# Side-chain replacements in an antibody against ubiquitin-related modifier 1

A leucine flanked by two glutamates stands out on the target, ubiquitin-related modifier 1, as a hydrophobic spot in a largely acidic surface. Facing it is an antibody Fv.

Target sequence: MTELNITLQFSGGMELLFDKQIEIKTSIPSEINGVKTTMKELIEFVKDKHLKERPELFVDGDTVRPGILVLINDADWELEGELEYEVAEGDKIVFISTLHGG

Starting antibody: VH: QVQLVQSGAEVKKPGSSVKVSCKASGYTFTIRAIHWVRQAPGQGLEWIGVISFFTGQTAYNQKFKGRATITADKSTSTAYMELSSLRSEDTAVYYCARIGSRGSDGTGLQEVWGQGTLVTVSS VL: QIQLTQSPSSLSASVGDRVTITCSASSSVSNIAWYQQKPGKAPKAWIYKTSILESGVPSRFSGSGSGTDYTLTISSLQPEDFATYYCQQLHQGQRTFGGGTKVEIK

The two are predicted to dock like this:
Amino acid sequence: MTELNITLQFSGGMELLFDKQIEIKTSIPSEINGVKTTMKELIEFVKDKHLKERPELFVDGDTVRPGILVLINDADWELEGELEYEVAEGDKIVFISTLHGG
Amino acid sequence: QVQLVQSGAEVKKPGSSVKVSCKASGYTFTIRAIHWVRQAPGQGLEWIGVISFFTGQTAYNQKFKGRATITADKSTSTAYMELSSLRSEDTAVYYCARIGSRGSDGTGLQEVWGQGTLVTVSS
Amino acid sequence: QIQLTQSPSSLSASVGDRVTITCSASSSVSNIAWYQQKPGKAPKAWIYKTSILESGVPSRFSGSGSGTDYTLTISSLQPEDFATYYCQQLHQGQRTFGGGTKVEIK
């Protein structure tokens, strides 16, 4: 089972939920329970392994809160398939809080 | 709530171009990307492409690459889809939409569709 | 690009009938979404992630399937269910729709 080396980045105040870390370099399995790791599994991994407080400010169910923008290798994840995007070796994932209007 | 309001119907000649607009009304922070989908009379739905308002980036259905151009104007919260070298087969209703993934419990951005714009291509 | 084939292309059934619509993908997909469209209207999101009903969708609708084969079922057809139903998938940034199934009430 292959591990994927990825970079997580946080900005717009998001870093406060991660002990003020703006960048975390980490690894995750390429498969979890026989299923290819997608952004859905990555978000759960980030919540469970790295989030320090206030999970309601990061996740809403299986996904990020609506006020959080996600970039995958500098591209808006909506272009890449959002939750269905299959995570790849060397991926850079950015979580940006845009808490404006709620 | 967010609403998507599209420009009016157009009649075009073969070989020309059409540009359809899609204006978002409501809170702009909830619109990060706009998709374009078309439907020819009596036919099914066909995805054209997407633009991110945040990054300006686009992605296209391979079928339309080279003919479709999707742009956005952040200052007016408006997306545009231009289709060039029009043929009669391009006669369709063109929709803009906010289409996004939802969590298992229904969380995520609610899907919103514009009212559609009829483009008729005839000589 | 993954092609979705819906079957049947149209059907006619009586109020109270059980109706099943199929969607077959040319290769394996993670899940399918379903849309309902009435004449002259934009499509409405109806079922997402294969089996989860959108808000306001009656419980007589259900979705199931995996891999390449998916279904939408209406357990007891009602007059307001007259519409065309489309399946849709997203794979590697490319969205495709099935050809649609028109449901007519006798």

All structures and binding outcomes here are computed predictions, not measurements. Antibody residues are marked VH or VL and numbered sequentially along each chain, not by an antibody scheme. Each round modifies the running best, initially the starting antibody.

## Round 1: VH Gln57→Phe/Asp105→Thr

With VH Gln57→Phe/Asp105→Thr, the antibody is predicted to bind far less strongly, and the pair is dropped. VH Gln57, in CDR-H2, hydrogen-bonds to the backbone of target Asp74 and Asp76 and rests against Ala75, while VH Asp105, in CDR-H3, only grazes target Gly61 and Asp62.

The variant cannot be placed reliably on the target. Phenylalanine cannot supply the amide's hydrogen bonds, a plausible cause, but the two replacements are not tested separately.

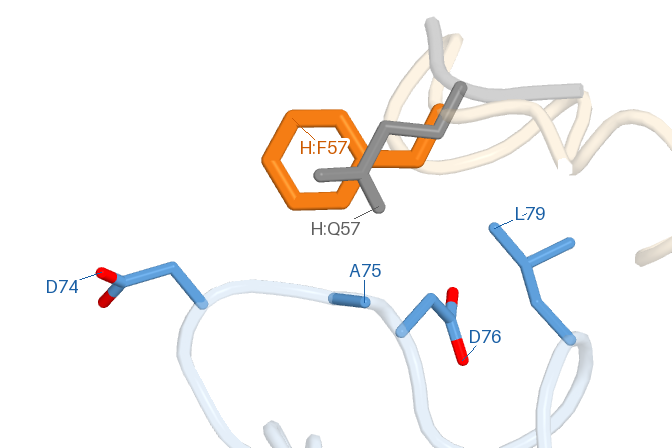
VH Gln57→Phe beside target Asp74, Ala75, Asp76 and Leu79, with the old side chain gray, the new one orange and target residues blue. These views use one predicted model apiece and draw its polar contacts as dashes; the text counts only contacts that most of the models share.

## Round 2: VH Ala33→Arg/Thr58→Leu

The sequence containing VH Ala33→Arg/Thr58→Leu is expected to bind much more loosely and is set aside. VH Ala33, in CDR-H1, lies against target Glu78, and VH Thr58, in CDR-H2, just reaches target Leu79.

Again no trustworthy complex emerges. Arginine looks like a natural partner for glutamate, but it may not fit where a methyl group sat. The leucine could also contribute.

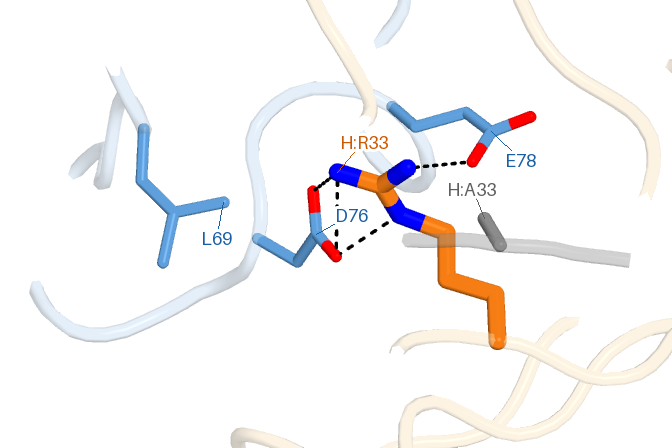
VH Ala33→Arg with target Leu69, Asp76 and Glu78.

## Round 3: VH Phe54→Ile/Thr107→Tyr

Once VH Phe54→Ile/Thr107→Tyr is adopted, the target is predicted to be held more tightly, so this becomes the running best. In CDR-H2, isoleucine keeps the hydrophobic contact that phenylalanine made with Leu69 on a target strand. In CDR-H3, threonine's packing and backbone hydrogen bond at target Asp60 disappear, and tyrosine finds no lasting partner.

The antibody also shifts on the target, and VH Arg32 gains salt bridges to target Glu78 and Glu82. These may outweigh the lost bond, although neither replacement can be credited alone.

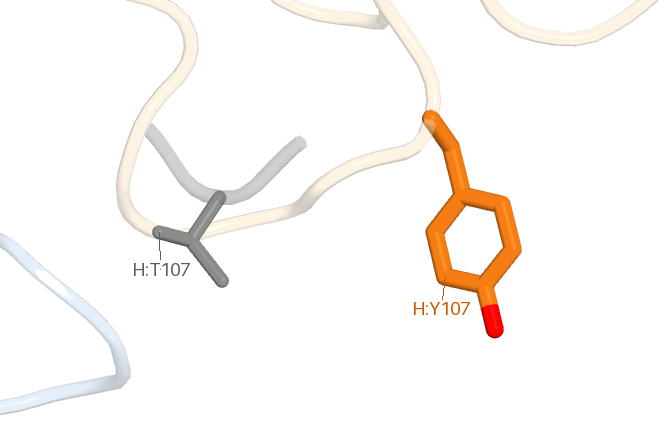
VH Thr107→Tyr, with the old antibody laid onto the new pose and no target residue near enough to draw.

## Round 4: VL Leu90→Ile

With VL Leu90→Ile in place, the modelled target is engaged better than by the running best, and the replacement is kept. Both side chains at this CDR-L3 position sit against target Gly81. Glycine leaves its backbone open to close approach, and isoleucine's earlier branch may fit there better, but the contacts themselves do not explain the gain.

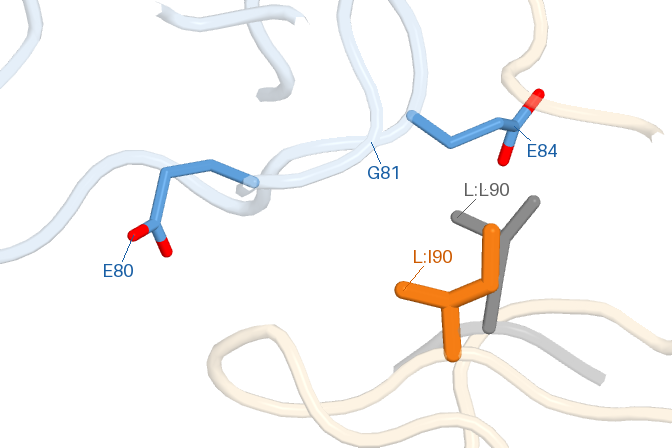
VL Leu90→Ile near target Glu80, Gly81 and Glu84.

## Round 5: VH Val50→Tyr

When VH Val50→Tyr is applied, predicted binding weakens sharply, so valine stays. This CDR-H2 valine meets target Leu79, pairing two aliphatic side chains. Tyrosine touches both Leu79 and Glu78.

Although VH Arg32 gains a salt bridge to target Asp76, hydrogen bonds are lost from the VH Ala33 backbone to target Glu78 and from VH Gln57 to the target Asp74 backbone. VL Ile90 also leaves target Gly81. The large ring probably pushes neighbouring contacts apart.

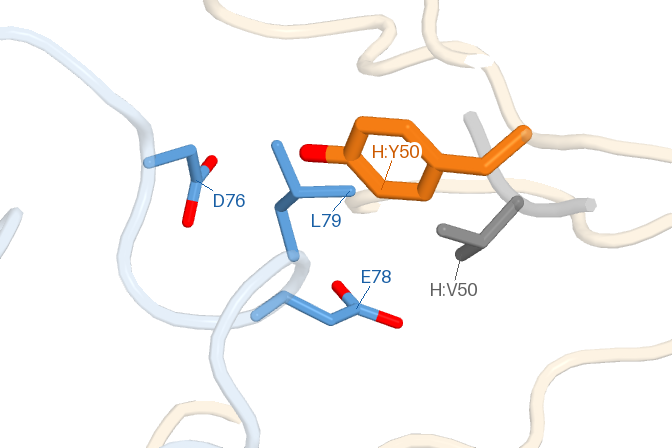
VH Val50→Tyr with target Asp76, Glu78 and Leu79.

## Round 6: VH Tyr107→Asn

For VH Tyr107→Asn, the direction of computed binding is upward, and asparagine is carried forward. Where tyrosine had no steady partner, asparagine brushes target Asp60 and Pro66. Such light contact hardly accounts for the result, though a small polar residue may be easier to accommodate beside this target loop than an unpartnered ring.

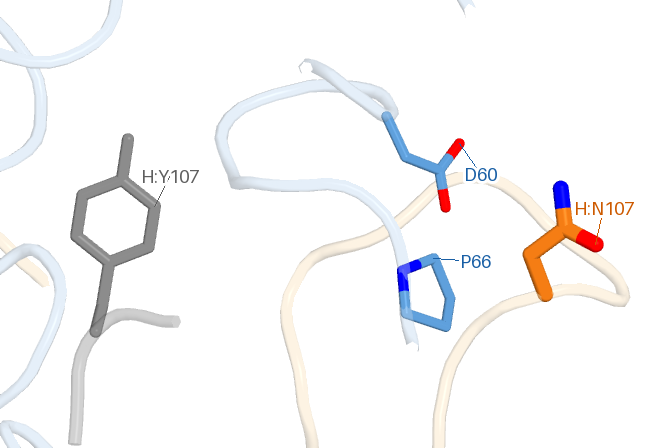
VH Tyr107→Asn near target Asp60 and Pro66, with the old antibody laid onto the new pose.

## Round 7: VH Arg102→Leu

If the antibody receives VH Arg102→Leu, it is expected to bind less strongly, so arginine remains. From CDR-H3, arginine lies along target Leu83 and forms a salt bridge with Glu84. Leucine only skims target Thr63, Glu78 and Glu82, and VH Ser104 loses its hydrogen bond to target Asp60.

Arginine offers both a hydrocarbon stem and a charged tip, which appears to suit adjacent hydrophobic and acidic residues.

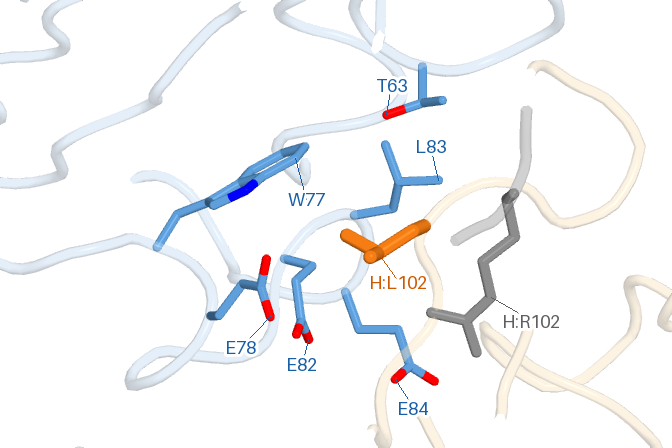
VH Arg102→Leu among target Thr63, Glu78, Glu82, Leu83 and Glu84.

## Round 8: VH Thr58→Asn

The sequence containing VH Thr58→Asn binds with about the same predicted tightness, and the running best keeps threonine. Either residue makes only glancing contact with target Leu79, which suggests that exchanging small polar side chains matters little here.

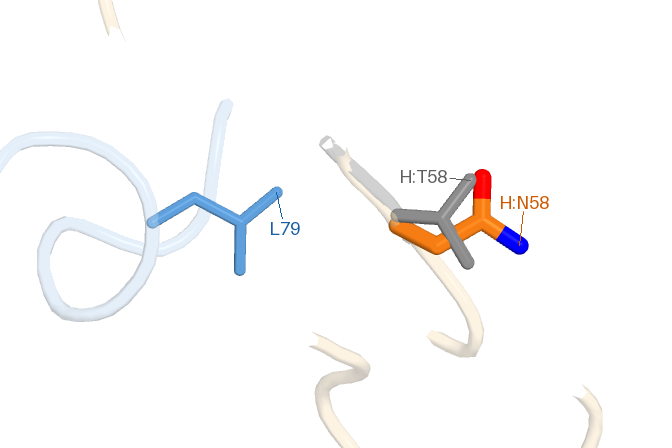
VH Thr58→Asn beside target Leu79.

## Round 9: VL Tyr48→Leu

Should VL Tyr48→Leu be adopted, the target is expected to be held far more weakly, so tyrosine is retained. Although a framework residue, it hydrogen-bonds to target Asp62 and presses against Leu83 and Glu84. Leucine keeps none of these contacts, presumably because it lacks both the reach and the hydroxyl.

The losses spread: VH Ser104 gives up its bond to target Asp60, and VL Ser30 parts from target Lys36 and Glu86.

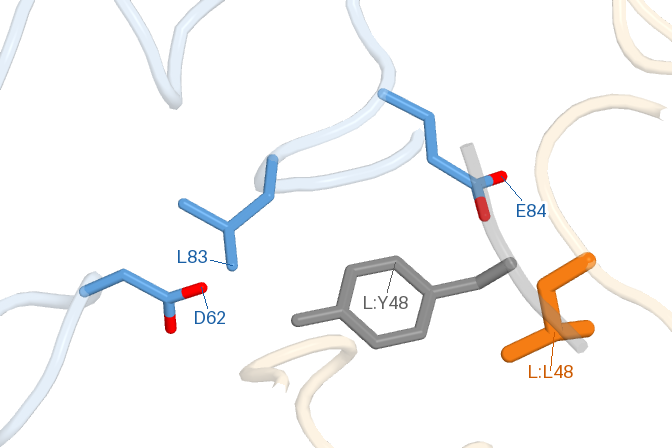
VL Tyr48→Leu with target Asp62, Leu83 and Glu84.

## Round 10: VL Ser30→Arg/Ile90→Val

With VL Ser30→Arg/Ile90→Val in place, predicted engagement is far worse than for the running best, and neither is kept. In CDR-L1, serine nestles against target Lys36 and Glu86. Arginine instead hydrogen-bonds to target Thr38, pairs with Glu41 and touches Glu84, but comes close to the positive Lys40. Valine still meets target Gly81 and adds Glu84.

Elsewhere, gains include a salt bridge from VL Arg95 to target Glu82, while losses include the one from VH Arg102 to target Glu84. Repulsion and rearrangement may outweigh the new contacts, with each replacement's share unknown.

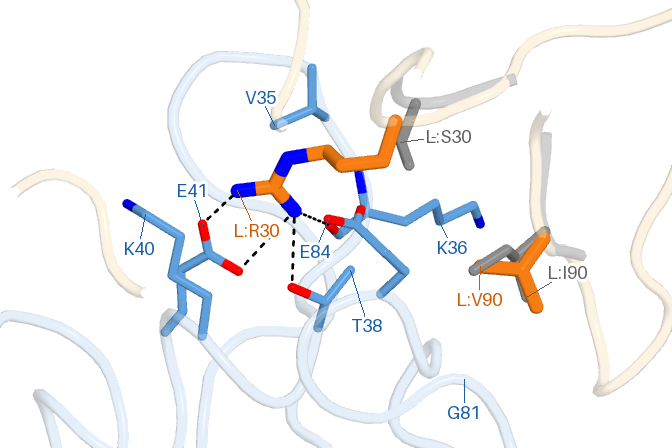
VL Ser30→Arg/Ile90→Val near target Lys36, Thr38, Lys40, Glu41, Gly81 and Glu84, with the old antibody laid onto the new pose.

## Round 11: VH Ser52→Thr/VL Asn31→Asp

When VH Ser52→Thr/VL Asn31→Asp is applied, computed binding persists about unchanged, and the running best stands. In CDR-H2, threonine loses serine's hydrogen bond to target Asp76 but lies against Asp76 and Leu79. Nearby, VH Thr55 picks up a hydrogen bond to target Asp76 and packing with it and Leu69.

In CDR-L1, aspartate still touches target Glu84, but loses asparagine's bond to its backbone and brings like charges together. VL Tyr48 and VL Lys49 also lose packing. Gains and losses may simply cancel.

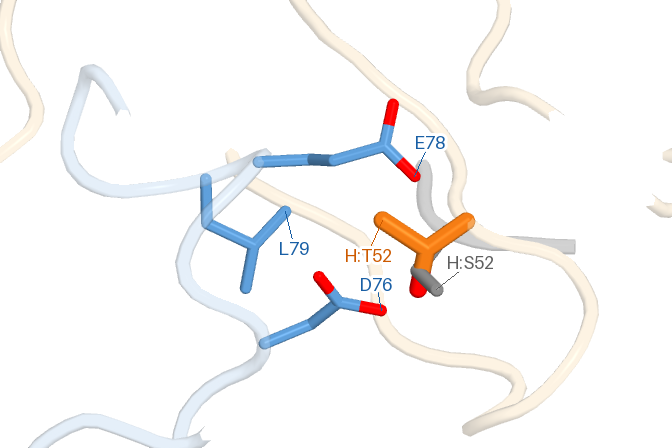
VH Ser52→Thr with target Asp76, Glu78 and Leu79.

## Round 12: VL Asn31→Phe

For VL Asn31→Phe, predicted binding moves steeply downward, so asparagine stays. Its snug contact and hydrogen bond with the backbone of target Glu84 give way to faint contact with Thr38 and Glu84. Links from VH Arg102 to target Glu84, VH Ser104 to target Asp60 and VL Ser30 to target Lys36 also go.

Aspartate lost the same backbone bond in round 11 without a net penalty, albeit alongside another replacement, so the ring's bulk seems the likelier problem.

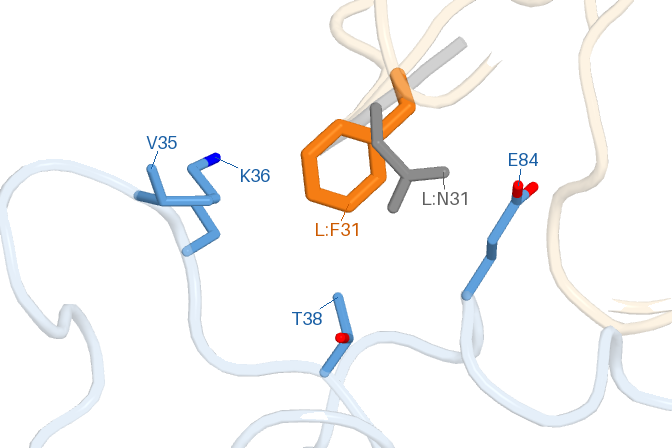
VL Asn31→Phe near target Val35, Lys36, Thr38 and Glu84.

## Round 13: VH Ile99→His/Asn107→Lys

Given VH Ile99→His/Asn107→Lys, the antibody is predicted to bind much less strongly, and both CDR-H3 replacements are discarded. Isoleucine has no persistent target contact, whereas histidine meets target Glu78 and hydrogen-bonds to Glu82. Lysine trades asparagine's light touch on target Asp60 and Pro66 for one on Glu82 and Glu84.

The antibody shifts, VL Lys49 approaches the like charge of target Lys40, and VH Arg102 and VH Ser104 lose their bonds to target Glu84 and Asp60. Either replacement could drive this apparently costly movement.

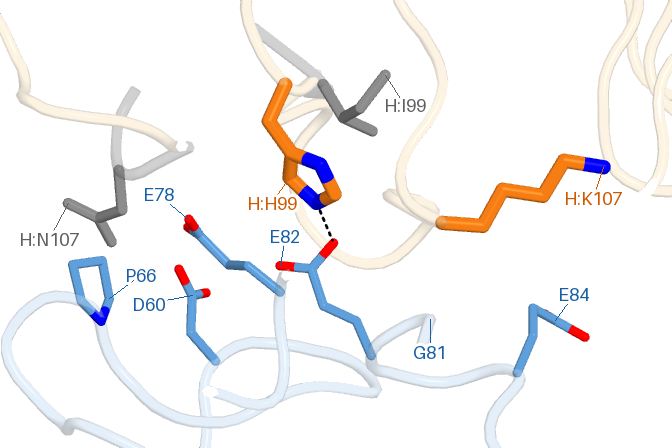
VH Ile99→His/Asn107→Lys among target Asp60, Pro66, Glu78, Gly81, Glu82 and Glu84.

## Round 14: VH Ser52→Arg/VL Tyr48→Leu

The sequence containing VH Ser52→Arg/VL Tyr48→Leu is modelled as binding far more loosely and is not retained. It removes the serine that bonds to target Asp76 and the tyrosine that spans target Asp62, Leu83 and Glu84. The resulting complex is too uncertain to read new contacts from.

The leucine alone was very damaging in round 9, so this result says little about arginine.

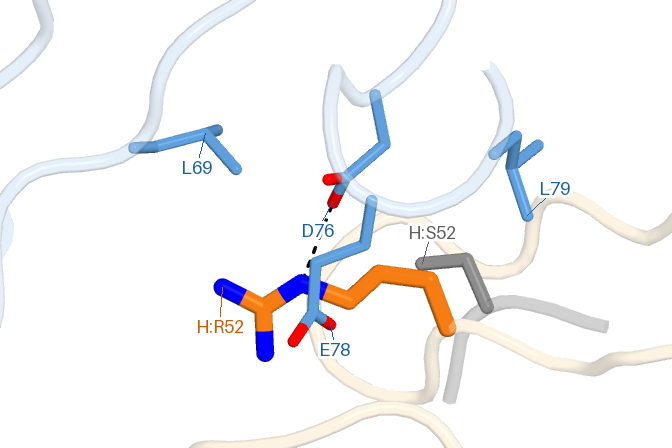
VH Ser52→Arg with target Leu69, Asp76, Glu78 and Leu79.

## Round 15: VL Ser30→Asn

Should VL Ser30→Asn be adopted, the predicted hold on the target is far weaker, so serine remains. Close packing against target Lys36 and Glu86 becomes marginal contact spread across those residues, Val35, Thr38 and Glu84. VH Arg102 and VL Asn31 lose their bonds to target Glu84, and VL Tyr48 leaves target Leu83. Together with round 10, this suggests that larger side chains here unsettle their neighbours.

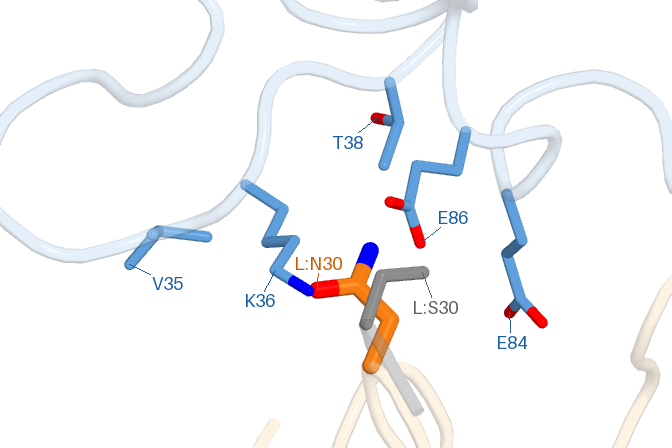
VL Ser30→Asn near target Val35, Lys36, Thr38, Glu84 and Glu86.

## The resulting antibody

The overall best is the round 6 design, predicted to bind far better than the start, with a confidently modelled interface. Its net replacements are VH Phe54→Ile/Thr107→Asn and VL Leu90→Ile.

Final antibody: VH: QVQLVQSGAEVKKPGSSVKVSCKASGYTFTIRAIHWVRQAPGQGLEWIGVISFITGQTAYNQKFKGRATITADKSTSTAYMELSSLRSEDTAVYYCARIGSRGSDGNGLQEVWGQGTLVTVSS VL: QIQLTQSPSSLSASVGDRVTITCSASSSVSNIAWYQQKPGKAPKAWIYKTSILESGVPSRFSGSGSGTDYTLTISSLQPEDFATYYCQQIHQGQRTFGGGTKVEIK

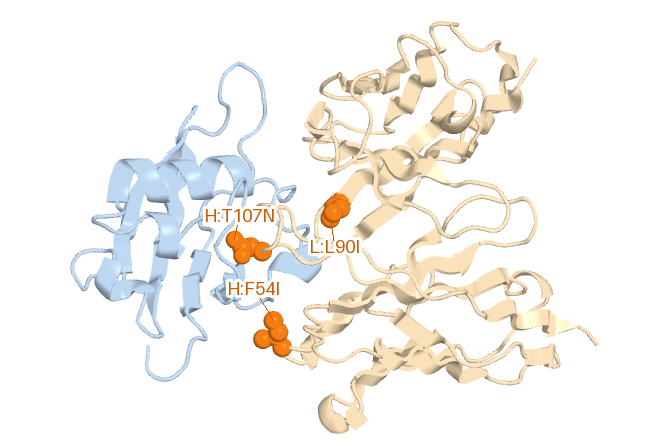
The whole final complex, with the target pale blue, the antibody pale orange and side chains that differ from the start as orange spheres.

## What this target wants

The predictions favor compact aliphatic side chains for close packing: VH Ile54 on target Leu69, VH Val50 on target Leu79 and VL Ile90 on target Gly81. They favor positive charge at particular places, with VH Arg32 facing target Glu78, VH Arg102 facing target Glu84 and VL Lys49 facing target Glu41, though only VH Arg102 is tested directly.

Around the target loop from Leu83 to Glu86, they favor tyrosine at VL 48, serine at VL 30 and a small polar residue at VL 31. VH Ser52, Gln57 and Ser104 supply further hydrogen bonds, and asparagine is preferred to tyrosine at VH 107.

They disfavor aromatic bulk at VH 50 and VL 31. Nor is an acidic surface reason enough to add positive charge: every variant introducing arginine or lysine has much weaker predicted binding, although each carries a second replacement. A new contact is best judged together with the existing contacts it displaces.